# Nanobody variants against a Sulfolobaceae HEPN domain-containing protein

The target is a HEPN domain-containing protein from Sulfolobaceae.

Target sequence: MAKWFEKSDKDKEVAYLLLDKGYYPEACFHAVMAVELRLKGVLVQTTGGIIYTHSIKRLLDEVAKIKNLQLNDKILDCANYLSLMYLGSRYPEEEIIDMDRSEGEKCVRCMETILSII

Starting nanobody, numbered sequentially along the chain: QVQLQESGGGLVQAGGSLRLSCAKSGRTLFNISMGWFRQAPGKEREFVAAIVTEVDSTNYADSVKGRFTILRDKGMNTAYLQMNSLEPEDTAVYYCAAKVVLEGAVGPETFWGQGTQVTVSS

A model of the two together, with the target as the first chain:
């Protein structure tokens, strides 16, 4: 259990370093990983079970049910954005170098937003 | 540098209301949350309320739920704490806090105000 949160924290640190250095697709990938691992860690901690999905939205919906959190449209937009960016990073047809700073920053901002409500 | 300025504290009778304000100044890459903490004499600083600025998600300590409301003002970087049905045990120094990301930072950072005294007499 502590290993899920520790791994999440390390991916978060890496995301910030890569954002600062201009590696925006890589920063986004690690931001997505940090959120996924944190959500999975919360679910393992609270339910003892593992959910085999990479969908940030599905994981967030499950955590929200357990913690009785209200998810507004802005939160869901962040979760959907991160889910989309995860799918894009899984398929090698995407040119990672084309992601600009604003997209990288949005990934980190959405990461922090989701982490702040869970 | 980020700076926070609280206002609105004072003396109020039990059952009364106060509204605290916190103005944030200084450049940030983005803002994560703003909130309020309080510290009564001889006690540790305790959480009161917070709002996640991008999405307006709020959270409250159990001891203030239903009595206190955290709000923010768009475009002003200001958070408010509306405190209703005040009780003597709400007497404390109230601190504003802002969690932000600075340009070039390796993670979020929390900044604190200097505090404002709230005294509730019975």
């Amino acid at each position: 259990m502590a290993k899920w949160f520790e791994k999440s924290d390390k991916d978060k640190e890496v995301a910030y370093l890569l954002l600062d250095k201009g590696y925006y697709p890589e920063a986004c990938f690690h931001a997505v990983m940090a959120v996924e691992l944190r959500l999975k860690g919360v679910l393992v901690q609270t339910t003892g079970g593992i959910i085999y999905t990479h969908s940030i939205k599905r994981l967030l919906d499950e955590v929200a049910k357990i913690k009785n959190l209200q998810l507004n449209d802005k939160i869901l937009d962040c979760a959907n954005y991160l889910s989309l960016m995860y799918l894009g990073s899984r398929y090698p047809e995407e040119e990672i170098i084309d992601m600009d700073r604003s997209e990288g920053e949005k990934c980190v901002r959405c990461m922090e937003t989701i982490l702040s409500i869970i | 540098q980020v700076q926070l300025q609280e206002s609105g504290g004072g003396l109020v009778q039990a059952g009364g209301s106060l509204r605290l304000s916190c103005a944030k100044s200084g450049r940030t890459l983005f803002n994560i949350s703003m909130g309020w903490f309080r510290q009564a004499p001889g006690k540790e600083r305790e959480f009161v309320a917070a709002i996640v600025t991008e999405v307006d998600s709020t959270n409250y300590a159990d001891s203030v739920k239903g009595r206190f409301t955290i709000l923010r003002d768009k475009g002003m970087n200001t958070a408010y704490l509306q405190m209703n049905s005040l009780e003597p045990e709400d007497t404390a120094v109230y601190y504003c806090a802002a969690k932000v990301v600075l340009e070039g930072a390796v993670g979020p950072e929390t900044f604190w105000g200097q505090g404002t005294q709230v005294t509730v007499s019975s």

All structures and outcomes here are computed predictions, not laboratory measurements.

## The loops at target R109, E112 and Y16

The predicted binding outcome for E54Y/P108H is a large loss against the template (the best design so far, here the starting nanobody). In the template, E54 of CDR2 forms a salt bridge with target R109, and P108 of CDR3 rests against target Y16 and E112. The variant cannot be placed reliably on the target. Losing the charge pair or the rigid proline could account for this.

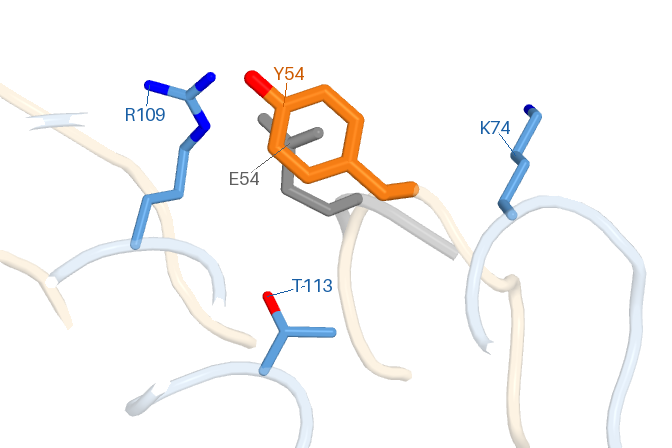
E54Y overlaid on the template's pose near target K74, R109 and T113, with the old side chain gray, the new one orange and target residues blue. Dashes in these pictures mark polar contacts in a single prediction; some don't hold up in repeat predictions, and the text doesn't count them.

Next, V106L/G107Y is examined, and predicted binding is greatly diminished. Both CDR3 residues originally only graze the target, V106 at Y16 and L17 and G107 at Y16. With the larger side chains, no dependable binding mode emerges, so light contact need not mean spare room.

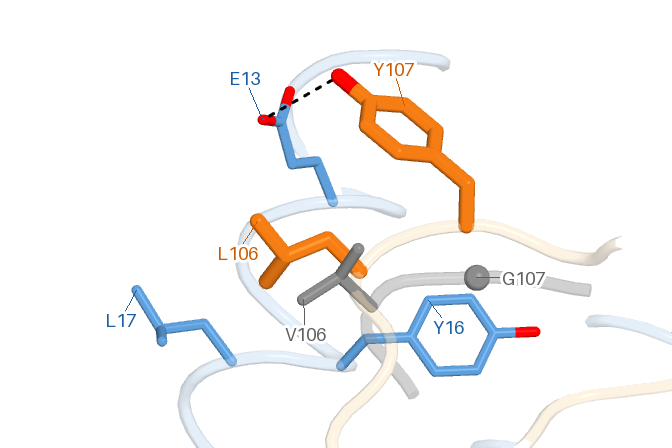
V106L/G107Y beside target E13, Y16 and L17.

Relative to the template, L29I/G107T is predicted to weaken the association sharply. L29 of CDR1 lies at the fringe of target R101 and E105, and G107 skims target Y16. The variant's placement is uncertain. Both new residues branch next to the backbone, which may restrict the shapes these loops can take.

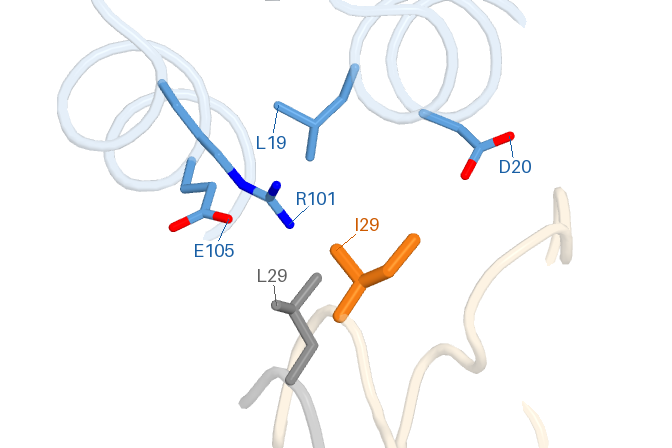
L29I near target L19, D20, R101 and E105.

With I32L/G107L in place, the binder is expected to bind far more loosely. I32 of CDR1 sits against target E112 in the template, while the variant yields no trustworthy complex. Three different replacements of G107 have now accompanied large losses. Glycine's small size or backbone freedom may be needed, although each variant carries another mutation.

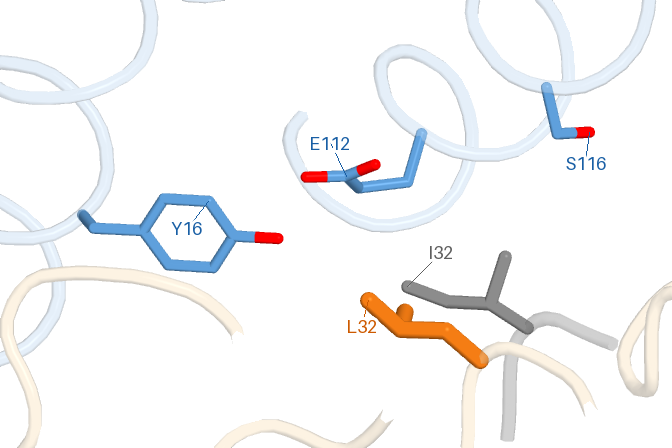
I32L near target Y16, E112 and S116.

In the L29Y/F30Y variant, the binder's modelled hold is much weaker. The template's F30 lies across target V108, R109 and E112, where its ring can cover the valine and the carbon stems of the charged residues. The variant has no well-defined position. A hydroxyl may suit this patch poorly, or the ring added at binder position 29 may crowd CDR1.

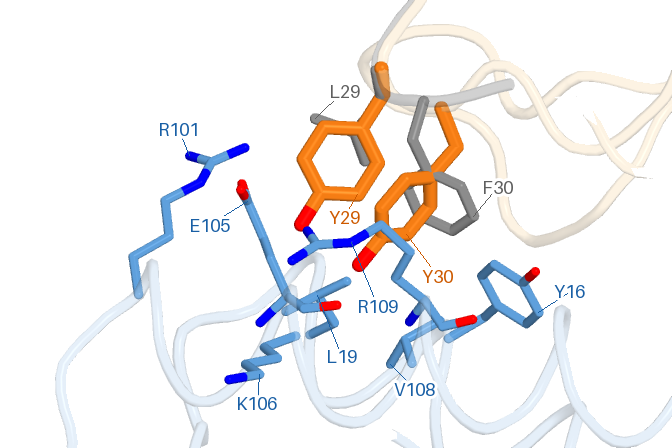
L29Y/F30Y overlaid on the template's pose near target Y16, R101, E105, V108 and R109.

## The target I75 and I117 patch and the flanking loops

With S57Y/V106T, the binder is predicted to hold the target much more firmly, and this variant becomes the template. S57 of CDR2 only brushes target I117, whereas Y57 packs against both I75 and I117, and binder V52 gives up its I117 contact. T106 keeps valine's light contact with target Y16 and L17. An aromatic ring covering two isoleucines is a plausible source of the gain, though the mutations are not tested separately.

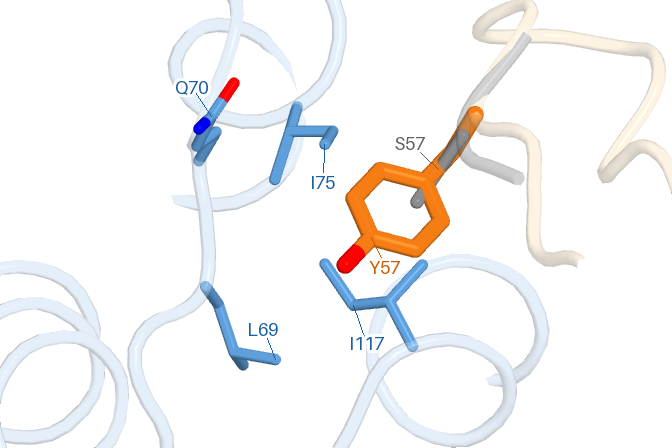
S57Y beside target L69, Q70, I75 and I117.

For F30Y/V55I, the computed outcome against the new template is a large loss. V55 of CDR2 nestles among target K74, I75 and T113 and makes a backbone hydrogen bond to target N72, while F30 covers target V108, R109 and E112. No reliable complex is obtained. Each mutation adds just one heavy atom, suggesting that at least one of these sites is closely fitted.

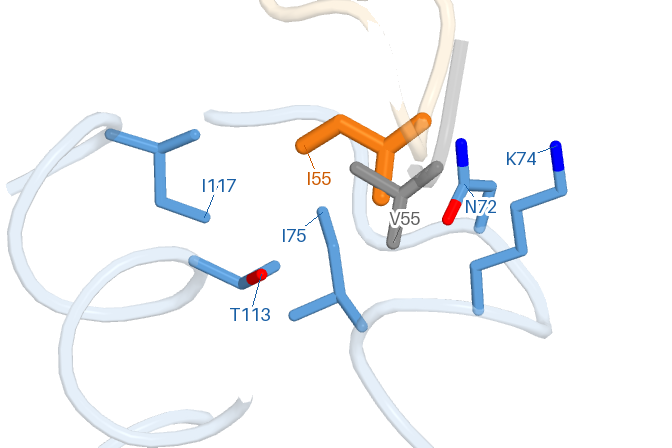
V55I among target N72, K74, I75, T113 and I117.

Predicted binding is also greatly diminished by F30Q/P108R. Glutamine replaces the ring lying on target V108, R109 and E112, and a long, flexible arginine replaces the compact CDR3 proline. Although arginine might be expected to pair with target E112, the variant finds no convincing placement. Lost nonpolar packing at either site could be responsible.

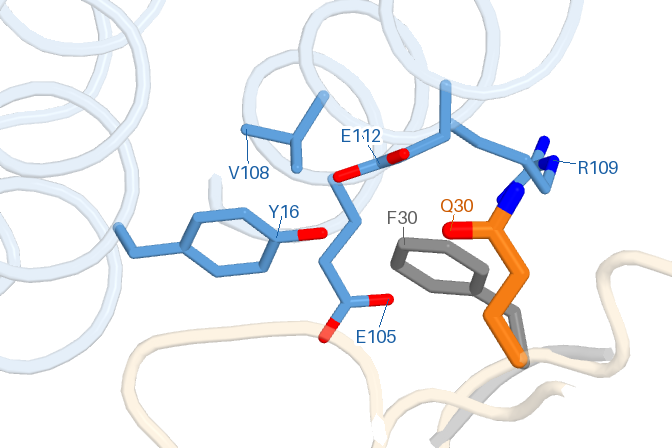
F30Q overlaid on the template's pose near target Y16, V108, R109 and E112.

## CDR1 and CDR2 along the target R109 to I117 stretch

Relative to the template, I32V/T53V strengthens the predicted association and is carried forward. V32 retains isoleucine's contact with target E112, and CDR2 position 53 has no consistent contact as either residue.

The differences appear elsewhere. Binder F30 reaches target Y16, V52 regains target I117, and E54 adds target T113. Framework R72 of the binder no longer lies near the like-charged target K74, while P108 loses target Y16. The loops may be settling slightly differently, but neither mutation can be credited alone.

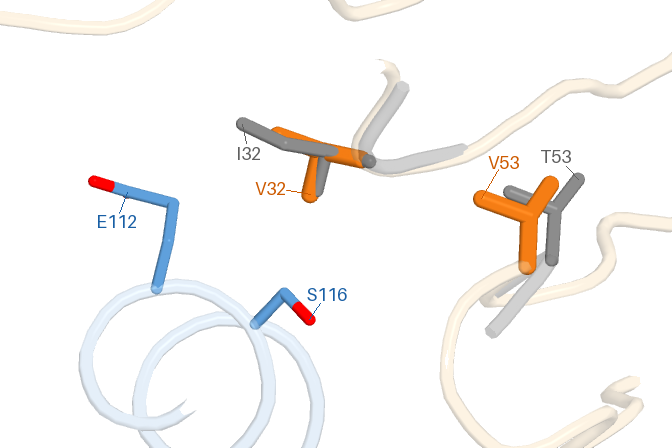
I32V/T53V near target E112 and S116.

Once T28V/N31T is added, the binder is predicted to bind more tightly, and this variant is the new template. Neither CDR1 position makes a lasting target contact before or after mutation, so the contacts do not explain the gain. An effect on the shape of the loop carrying F30 is possible.

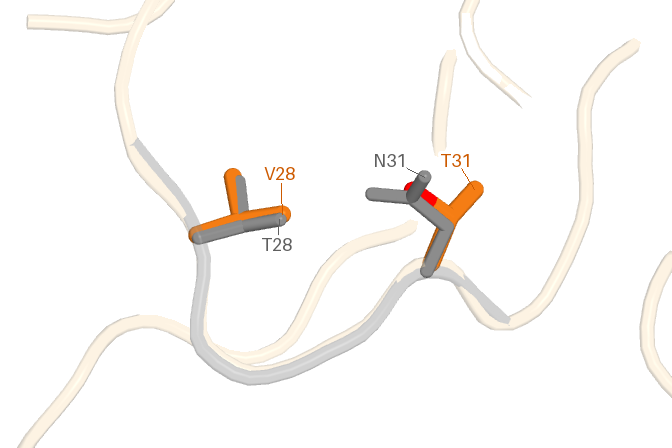
T28V/N31T, with no target residue close enough to be drawn.

## CDR2 at target N72, K74 and I75

In the V55I/D56N variant, the predicted hold on the target is much weaker. I55 preserves the backbone hydrogen bond to target N72 and the packing with K74, I75 and T113. Neutral N56, however, loses the salt bridge between D56 and target K74 and makes no stable contact in its place. Binder V52 also leaves target T113 and I117, and Y57 leaves target I75. Both the missing charge and a displaced loop may contribute.

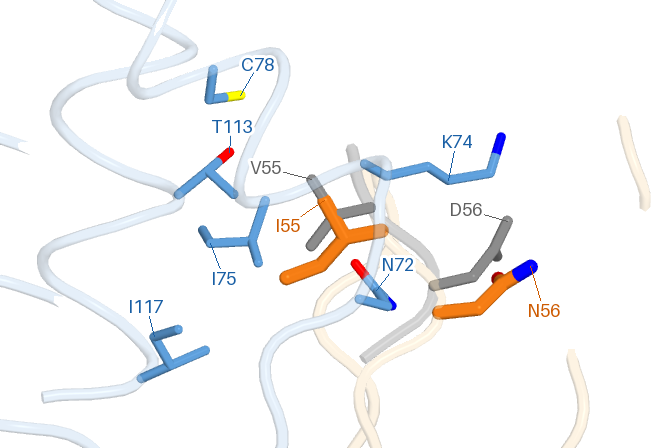
V55I/D56N near target N72, K74, I75, T113 and I117.

With V55W/Y57M, the binder is expected to hold the target far less firmly. Tryptophan introduces a large ring system where V55 fits among target K74, I75 and T113, and methionine removes the ring covering target I75 and I117. The variant's position is unresolved. Both new residues are hydrophobic, which suggests that shape matters here as well as nonpolar character.

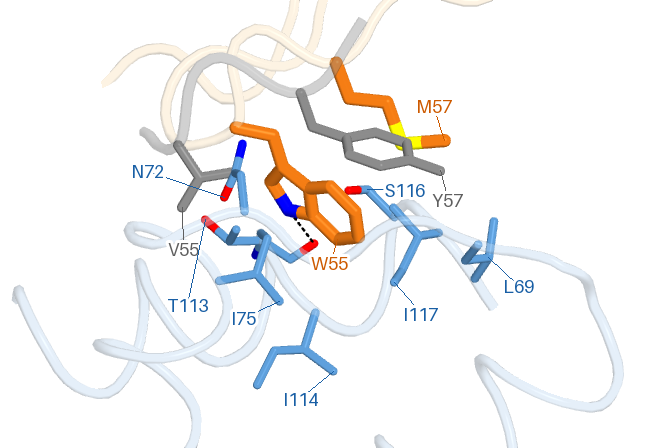
V55W/Y57M near target L69, N72, I75, T113 and I117.

## The aromatic contacts and the CDR3 edge

The modelled outcome for F30L/Y57R is a large loss. The variant removes two aromatic contacts, F30 on target V108, R109 and E112 and Y57 on target I75 and I117, and it cannot be positioned with confidence. Leucine offers less flat surface than phenylalanine, and arginine brings a charge to a hydrophobic patch near target K74. Either could be costly.

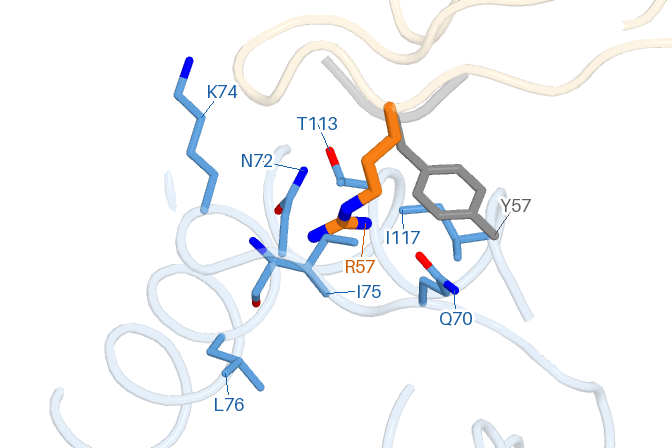
Y57R overlaid on the template's pose near target N72, K74, I75 and I117.

When V32Y/T106K is examined, computed binding is severely diminished. In the current template, V32 contacts target E112, and T106 lies against target E13, Y16 and L17. Lysine could in principle pair with E13, but no credible complex results. Both replacements are much larger, and crowding is a reasonable explanation.

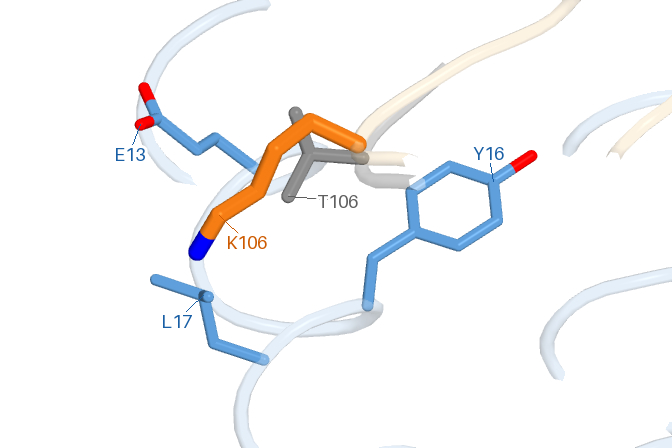
T106K overlaid on the template's pose beside target E13, Y16 and L17.

## CDR2 and CDR3 at target R109, I75 and Y16

Relative to the template, E54F/P108V weakens the predicted association. F54 packs against target C78, K106 and R109, but gives up glutamate's salt bridge to R109 and its contact with target T113. Binder V108 touches target E112 as proline does, while binder T106 loses target E13. The new packing apparently does not make up for what is lost, consistent with a preference for an acid at position 54.

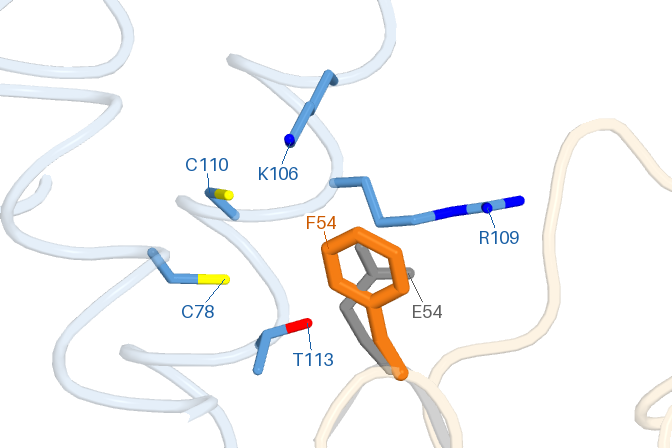
E54F beside target C78, K106, R109 and T113.

With V55I/T106V in place, the binder is predicted to bind much more loosely. I55 keeps valine's contacts with target N72, K74, I75 and T113, and V106 keeps threonine's with target E13, Y16 and L17. Yet binder V52 loses target I117, and Y57 loses target I75.

Both losses also occur in V55I/D56N, suggesting that the extra carbon at position 55 pushes its neighbours off the isoleucine patch. Removal of the T106 hydroxyl may contribute too.

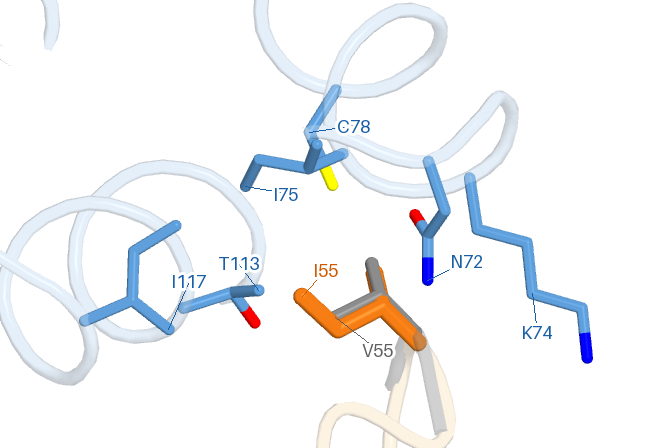
V55I near target N72, K74, I75, C78, T113 and I117.

## What the target asks of a binder

The best design carries T28V/N31T/I32V/T53V/S57Y/V106T. Its interface is modelled with confidence, and its predicted binding is far stronger than that of the starting nanobody.

Final sequence: QVQLQESGGGLVQAGGSLRLSCAKSGRVLFTVSMGWFRQAPGKEREFVAAIVVEVDYTNYADSVKGRFTILRDKGMNTAYLQMNSLEPEDTAVYYCAAKVVLEGATGPETFWGQGTQVTVSS

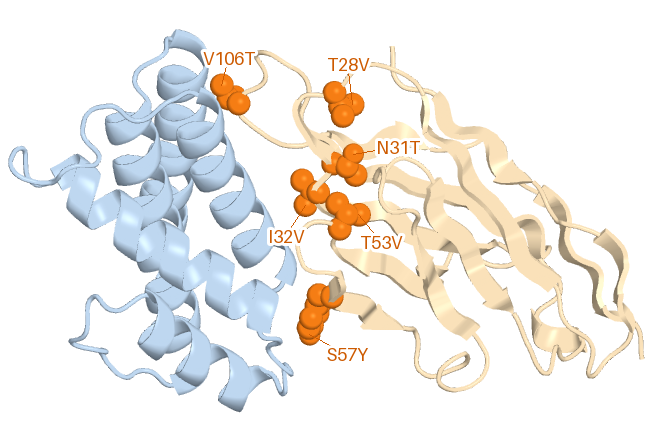
The final complex, with the target pale blue, the binder pale orange and side chains that differ from the start shown as orange spheres.

Every variant pairs two mutations, so preferences at single positions are inferences. In CDR2, the predictions favor an aromatic residue at 57 over target I75 and I117, with V52 beside it on target T113 and I117. They favor valine at 55, where the backbone hydrogen-bonds to target N72, and acids at 54 and 56 to pair with target R109 and K74.

In CDR1, they favor phenylalanine at 30 across target V108, R109 and E112, and a compact valine at 32. Binder V28, T31 and V53 accompany predicted gains without steady target contact.

In CDR3, they favor threonine at 106 against target E13, Y16 and L17, followed by glycine and proline. Binder V101 on target Y16 and the salt bridge from binder E103 to target R101 persist, but are never varied.

The predictions argue against enlarging binder positions 32, 55, 106 or 107, replacing F30, Y57 or P108, and removing the CDR2 acids. Even a mutation that keeps its own contacts may cost its neighbours theirs.